# A nanobody against a DinB-like protein

The target is a DinB-like domain-containing protein from Gemmataceae.

Target sequence: MTPPKHPAGEHQPNPNPTPESRAACVAQLESLADQLVAAVAGLDADQLGTKYVNWTIRQIIAHLADSHANAFIRFKWALTEDHPTIKAYKQWEWSQLPDGDLDPSLSIPLIAALHARWAYLVKQLRPKDFAKTFLHPEGGKVYTLDSALEMYAWHGRHHTAQITWIRQNRGW

Starting nanobody, numbered sequentially rather than by an antibody scheme: EVQLVESGGGLVQAGGSLGLSCSASGLLIKGIYPGWYRQAPGKQREFVARINPEINLRYADTVKGRFTISRDNAKNTVYLQMNSLKPEDTAVYYCSSPLLGFKLYWGQGTLVTVSS

Backbone model:
């Protein structure tokens, strides 16, 4: 079967975030590493080299580590500076570096520790802090911390769903 | 050599209770915080519960209020108390951790069967 563009659906912006919707996003961040452990359970080295279109399962997980490390730094910039422009990174070029092909047992612990620290930070924020912003220079897109939190929670689901779709499609 | 060994599975009627244990050797659970995962027949493995360093308990939505994770660091053991069991809880239960490092260990697991 052809892999779907959005195996977990498109990201749907939430114009009216609530304490409950924020807590749900934080819970998704806290769960990602465990979901990835479950998603790759029992896969051997050849299976981990299976592509979802352009990226292997290993590269998908390495991308999550890289992307969400950048996201955590962007949160800190938005909280400590006034509307900073973040540094974009070339995600394809990063995924082609040698560490993009590492076994998930090296990327997943990084995601786990990163997300624990990130979730702790978000839980301490005041409601007004979620309105703080940063500018992504590619396309000139402005994120609030609310919109970034929601997008990255979705991003974790999106890439996990690529892995579980591969397993479903292959009968693994 | 690192081992995580699950035990306590069995057959139980719906509404019943069962306690699972995960004993670790070759590592300290204090540093890796093992949790519980399960795999029902024909399904992919899914997360159930984990306890973090800050005693931050996390549960899958499907088990909240019914399952309780705990640990005994002196015995190097993690426990899962399962109450109000339902047929959909039937699965092989495994303990593991995203913090386990260079190899994700999966033991044989322990089978829990919940009859109607």

All structures and outcomes here come from comparing computed models, not from measurements.

## CDR1 and CDR2

Q: How would Y33W with L57I change the binder's engagement with the target?

A: It strengthens predicted engagement, and this step becomes the running best. In CDR1, Tyr33 had no steady contact, whereas Trp33 rests on the target's helical Ala112, Ala113 and Ala116. Their small side chains plausibly leave room for a broad ring, though the edit is not tested alone. CDR2 position 57 makes no steady contact either way. Elsewhere, the binder's Leu99 gains the target's Pro109, while its Pro98 loses the target's Asp34 and Val37.

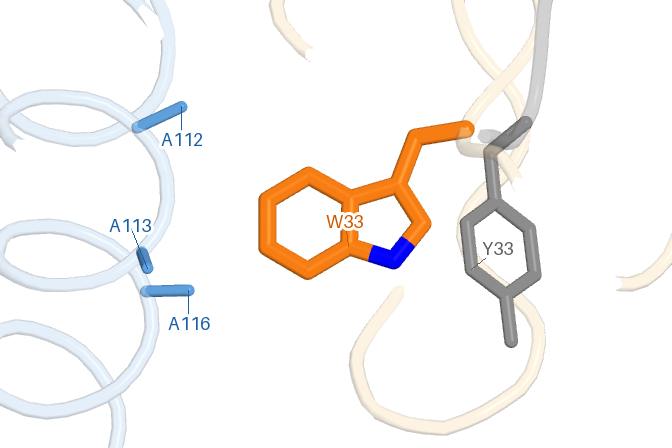
Y33W beside Ala112, Ala113 and Ala116, with the old side chain gray, the new one orange and target residues blue. In every panel, a dashed line is a polar contact in that particular model; some don't hold up in repeat predictions, and the text doesn't count them.

## CDR2 and CDR3

Q: Would N56A, L99V and F102W disrupt binding?

A: Yes, predicted binding is weaker. In CDR2, Ala56 cannot make the hydrogen bond that Asn56 gave the target's Glu30. In CDR3, the shorter Val99 only grazes the target's Pro109, where leucine packed. Trp102 keeps a backbone hydrogen bond to the target's Ser105 and adds packing on its Leu106, apparently too little to compensate.

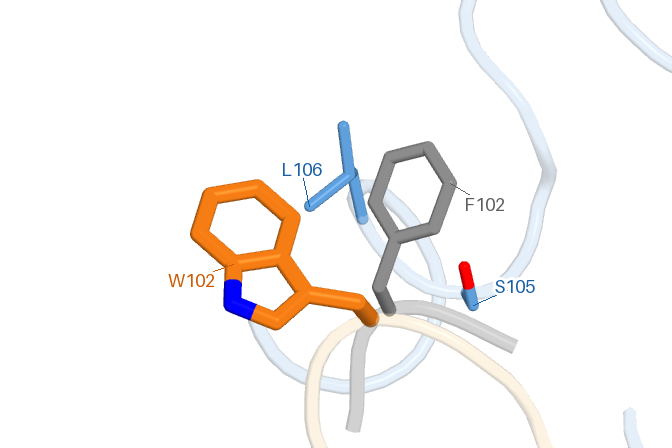
F102W beside target residues Ser105 and Leu106.

Q: Does R50T with N56S weaken the interaction?

A: Yes, the predicted interaction is far weaker, with no reliable pose. In CDR2, Arg50 formed a salt bridge with the target's Asp34 and a hydrogen bond to its Glu30 backbone, while Asn56 also bonded to Glu30. Shorter, neutral side chains may serve this acidic patch poorly, but neither edit can be blamed individually.

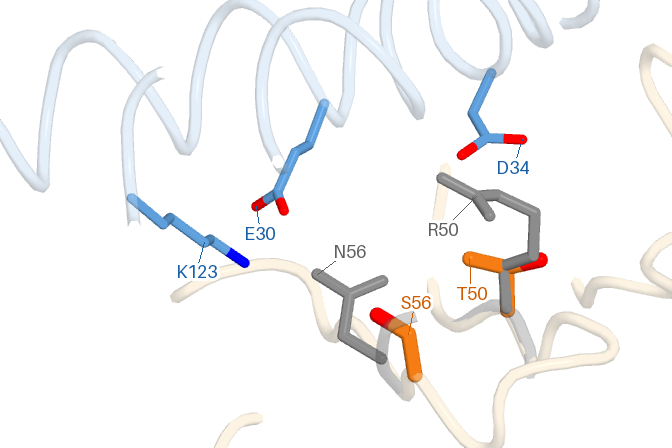
R50T and N56S with target residues Glu30, Asp34 and Lys123.

Q: After N52W, I55D and P98V, how well does the binder bind?

A: Far less well, the model predicts, and its placement is uncertain. In CDR2, Asn52 had no steady contact and Ile55 brushed the target's Ala116. CDR3's Pro98 sat on the target's Ala33 and Ala112. Added charge near nonpolar surface, or the loss of proline's rigid ring, could be responsible.

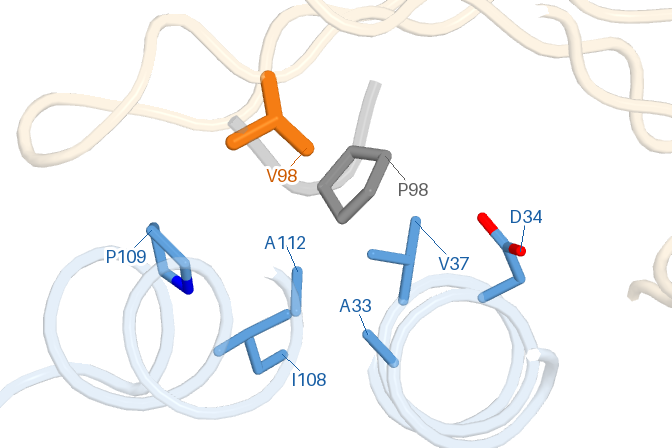
P98V laid onto the earlier pose, near target residues Ala33, Val37 and Ala112.

## The target's alanine patch

Q: Does W33Y with I55D compromise binding relative to the running best?

A: Yes, predicted binding falls sharply, leaving no trustworthy pose. Position 33 returns to tyrosine, which previously made no steady contact with the target's alanines. Asp55 again brings charge near the target's Ala116, which offers it no partner. Either could contribute.

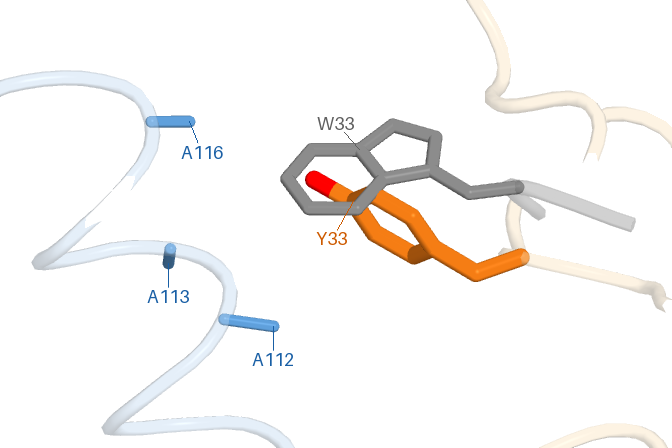
W33Y beside target residues Ala112, Ala113 and Ala116.

## Around the target's Ser105, Pro109 and acidic patch

Q: Does G101L with F102H render the binder less effective?

A: No, it is predicted to be about equally effective, and the running best stands. Leu101 skims the target's Ser105, as glycine did. His102 lacks Phe102's backbone hydrogen bond to that serine, suggesting the bond is dispensable.

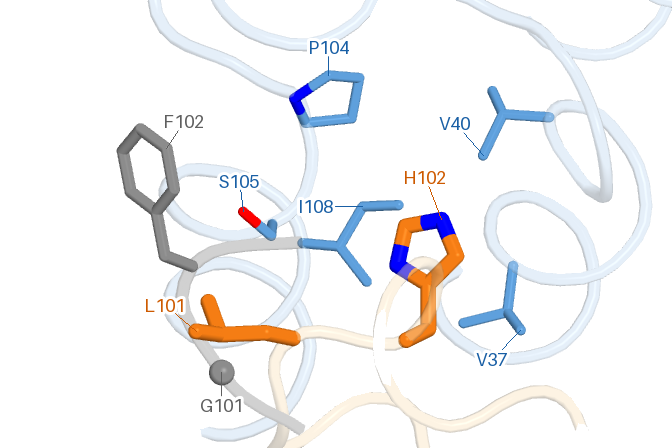
G101L and F102H, with the old binder laid onto the new pose, near target residues Pro104, Ser105 and Ile108.

Q: How would R50P with F102Y change engagement?

A: Predicted engagement weakens greatly, and the model cannot settle on a pose. Proline removes Arg50's pairing with the target's Asp34 and may distort the binder's strand. Tyrosine adds only a hydroxyl to Phe102, near the target's Ser105, but its share of the loss is unknown.

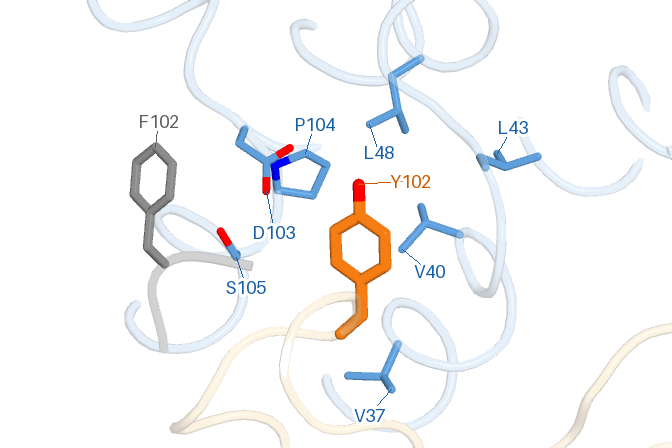
F102Y laid onto the earlier pose, near target residues Asp103, Pro104 and Ser105.

Q: Would L99S with G101S disrupt binding?

A: Yes, severely, according to the prediction. Ser99 only brushes the target's Pro109, which Leu99 packed against, and Ser101 makes merely glancing contacts. The binder's Arg58 gains a hydrogen bond to the target's Ala27 backbone, but the lost hydrophobic packing probably matters more.

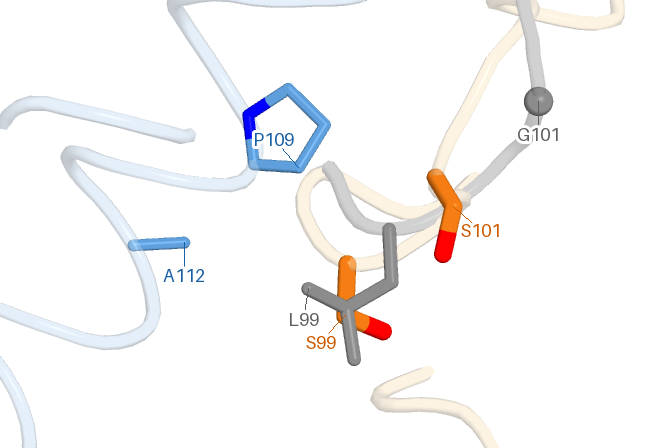
L99S and G101S beside target residues Pro109 and Ala112.

Q: Do R50D, N56K and P98M weaken the interaction?

A: Yes, the modelled interaction is much weaker, with no dependable pose. Asp50 puts a negative charge where arginine paired with the target's Asp34, inviting repulsion. Lys56 replaces the asparagine bonded to the target's Glu30, and flexible Met98 replaces the proline on the target's Ala33 and Ala112. Their effects cannot be separated.

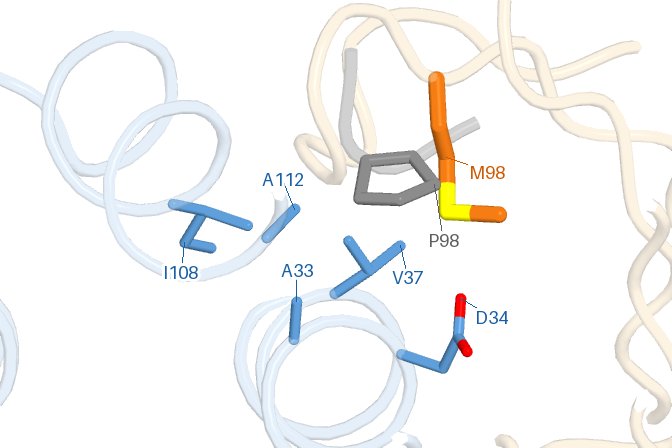
P98M laid onto the earlier pose, near target residues Ala33, Asp34 and Ala112.

Q: After P98N, G101S and L104P, how well does the binder bind?

A: Much less well in the prediction, which finds no convincing arrangement. Polar Asn98 replaces the proline that sat on the target's alanines, and Pro104 replaces a leucine that packed on the target's Val37 and Ser105. Moving a proline and removing a glycine could also reshape CDR3.

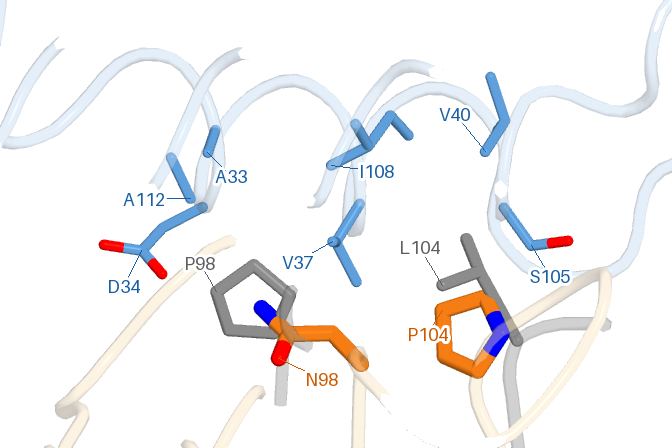
P98N and L104P near target residues Ala33, Val37, Ser105 and Ala112.

Q: Do R50G, L100T and L104A compromise binding relative to the running best?

A: No, they are a predicted improvement and become the running best. Gly50 gives up the bonds to the target's Glu30 and Asp34, Thr100 loses a light touch on its Ser105, and Ala104 loses packing on its Val37 and Ser105. The binder's framework Tyr37 trades the target's Asp34 for Ala38, and the binder's Phe102 loses its backbone hydrogen bond.

These contacts do not explain the gain. Smaller side chains may let the binder settle differently, but no single edit earns the credit. Arg50's salt bridge is evidently optional, so its loss alone cannot account for the earlier setbacks.

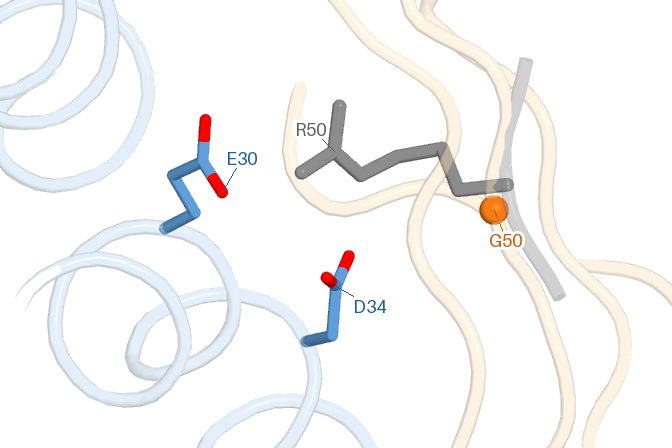
R50G beside target residues Glu30 and Asp34.

## The target's nonpolar surface

Q: Does L99D with F102L render the binder less effective?

A: Yes, far less effective in the model, which yields no credible pose. Phe102 was by now only grazing the target's Ser105, while Leu99 still packed on its Pro109. Placing a charge against that nonpolar ring is the likelier problem.

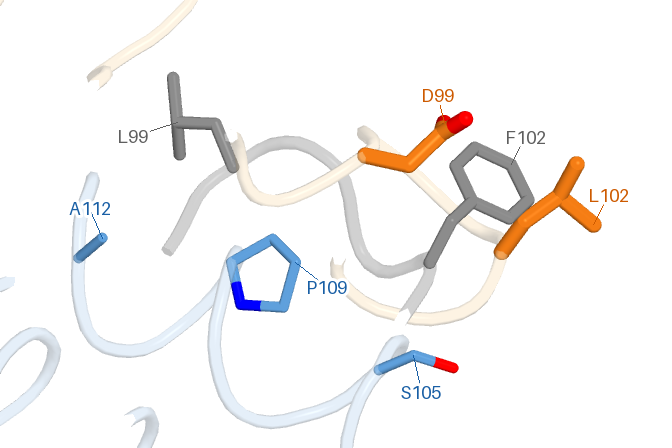
L99D and F102L laid onto the earlier pose, near target residues Ser105, Pro109 and Ala112.

Q: How would W33G, I55L and S97T change engagement?

A: Predicted engagement drops steeply, and the pose is unresolved. Glycine removes the whole ring that covered the target's Ala112, Ala113 and Ala116, the probable cause. The other edits are conservative: Ile55 had no steady contact, and CDR3's Ser97 only skimmed the target's Val37.

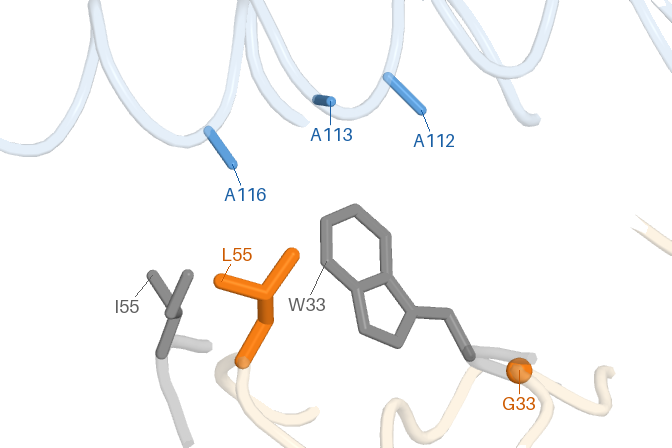
W33G and I55L near target residues Ala112, Ala113 and Ala116.

Q: Would P98V with L99D disrupt binding?

A: Yes, predicted binding is far weaker and the pose shifts. Val98 leaves the target's Ala33 and Ala112, and Asp99 makes no steady contact. The binder's Phe47 and Phe102 pick up the target's Ser31 and Pro109 respectively, but Trp33 slips off the target's Ala113 and Ala116. Pro98 and Leu99 may therefore help position the whole binder.

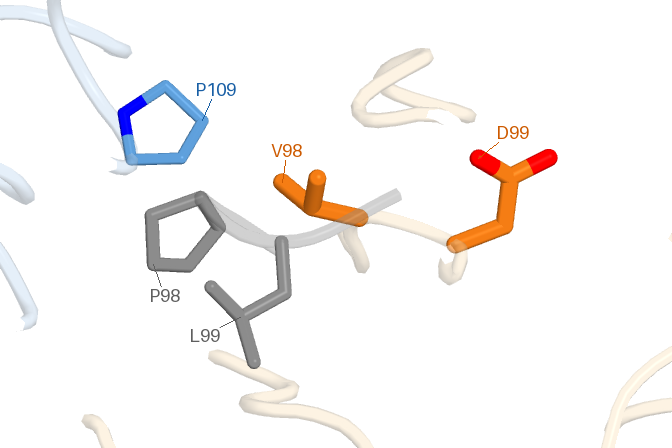
P98V and L99D, with the old binder laid onto the new pose, near the target's Pro109.

## CDR3 and the target's acidic patch

Q: Does F102L with A104L weaken the interaction?

A: No, the predicted interaction is essentially unaffected, and the running best stands. Leu102 loses a faint contact with the target's Ser105, and the restored Leu104 does not recover its former packing. Both positions appear peripheral in this pose.

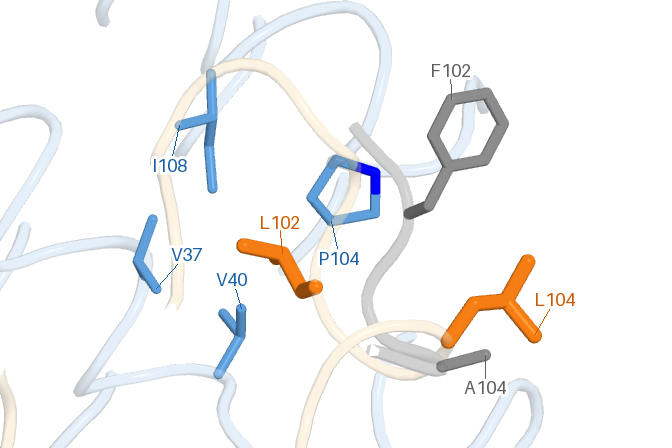
F102L and A104L, with the old binder laid onto the new pose, near target residues Val37, Val40, Pro104 and Ile108.

Q: After R58V, S96E and L99F, how well does the binder bind?

A: It is expected to bind far less well, with no clear pose. In CDR2, Val58 cannot reproduce Arg58's salt bridge to the target's Asp34. In CDR3, Glu96 adds charge near the target's Val37, and Phe99 may fit its Pro109 less well than leucine. Any of these could matter.

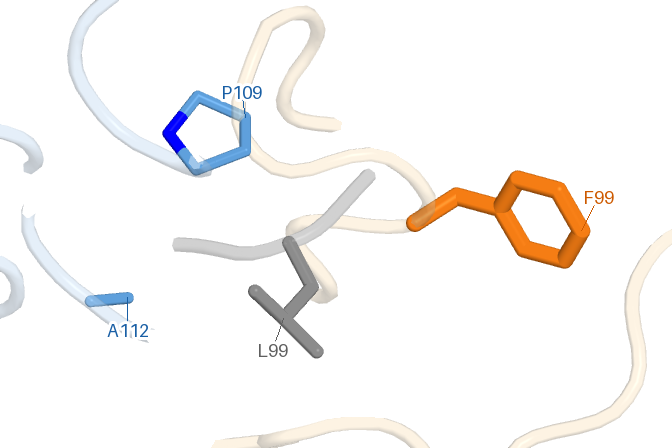
L99F laid onto the earlier pose, near target residues Pro109 and Ala112.

Q: Does G50R with F102L compromise binding relative to the running best?

A: Yes, heavily in the prediction, and the binder cannot be reliably placed. Gly50 had no steady contact, and Phe102 only brushed the target's Ser105. Since F102L was tolerated alongside A104L, suspicion falls on Arg50. It once paired with the target's Asp34, but may no longer fit alongside the edited CDR3.

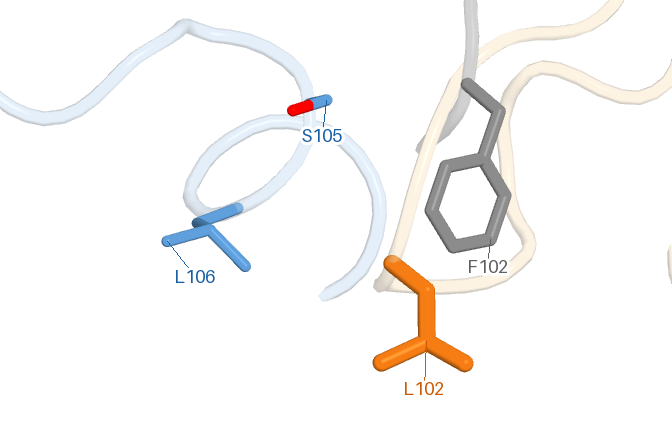
F102L laid onto the earlier pose, near target residues Ser105 and Leu106.

Q: Do R58H, L99T and G101V render the binder less effective?

A: Yes, much less effective by prediction, and the pose is doubtful. Shorter, mostly neutral histidine is a poor substitute for Arg58 against the target's Glu30 and Asp34. Thr99 offers the target's Pro109 less nonpolar surface, and Val101 may stiffen the loop. None is isolated here.

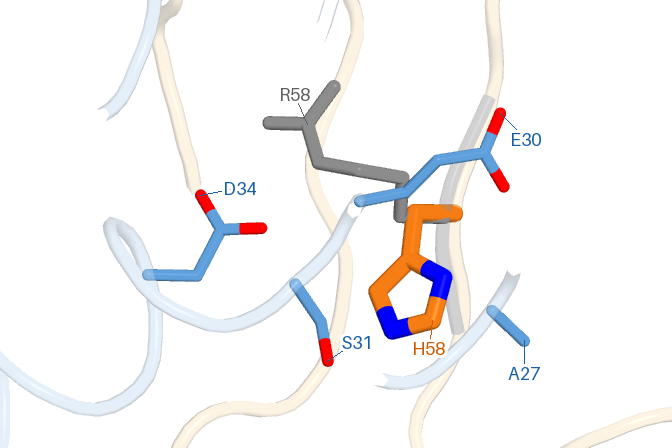
R58H laid onto the earlier pose, near target residues Glu30, Ser31 and Asp34.

## What this target wants

The best design carries Y33W, R50G, L57I, L100T and L104A. Its predicted binding is far better than the starting nanobody's, with moderate confidence in the interface.

Final sequence: EVQLVESGGGLVQAGGSLGLSCSASGLLIKGIWPGWYRQAPGKQREFVAGINPEINIRYADTVKGRFTISRDNAKNTVYLQMNSLKPEDTAVYYCSSPLTGFKAYWGQGTLVTVSS

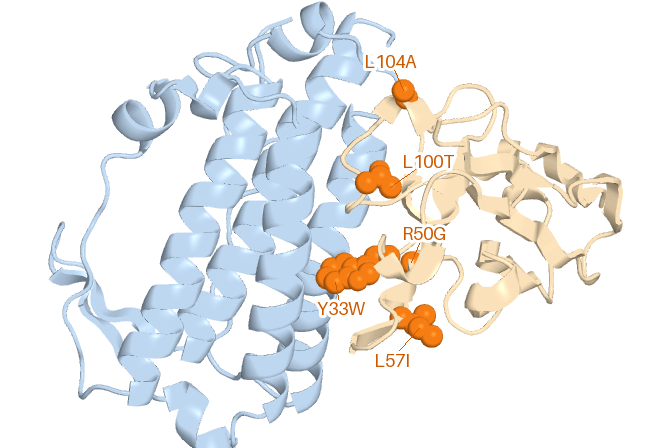
The final complex, with the target pale blue, the binder pale orange and side chains that differ from the start as orange spheres.

The predictions favor nonpolar cover for the target's helices: a broad Trp33 over Ala112, Ala113 and Ala116, a compact Pro98 on Ala33 and Ala112, and an aliphatic Leu99 on Pro109. At the target's acidic patch, they favor a hydrogen-bond donor, Asn56, for Glu30 and a long, positive Arg58 for Asp34.

Unedited binder residues complete the modelled interface. Tyr37, Arg45 and Trp106 cover the target's Val37, Ala38 and Ala41, Phe47 rests on its Asp34, and Gln44 bonds to its Thr164 backbone. The binder's Lys103 pairs with the target's Asp103 and bonds to its Leu43 backbone.

Binder positions 102 and 104 tolerate some variation, and position 50 does best as glycine alongside Thr100 and Ala104. The predictions argue against shrinking Trp33, replacing Pro98, Leu99 or Arg58, or putting acidic side chains against nonpolar surface, though every such edit was tested in combination with others.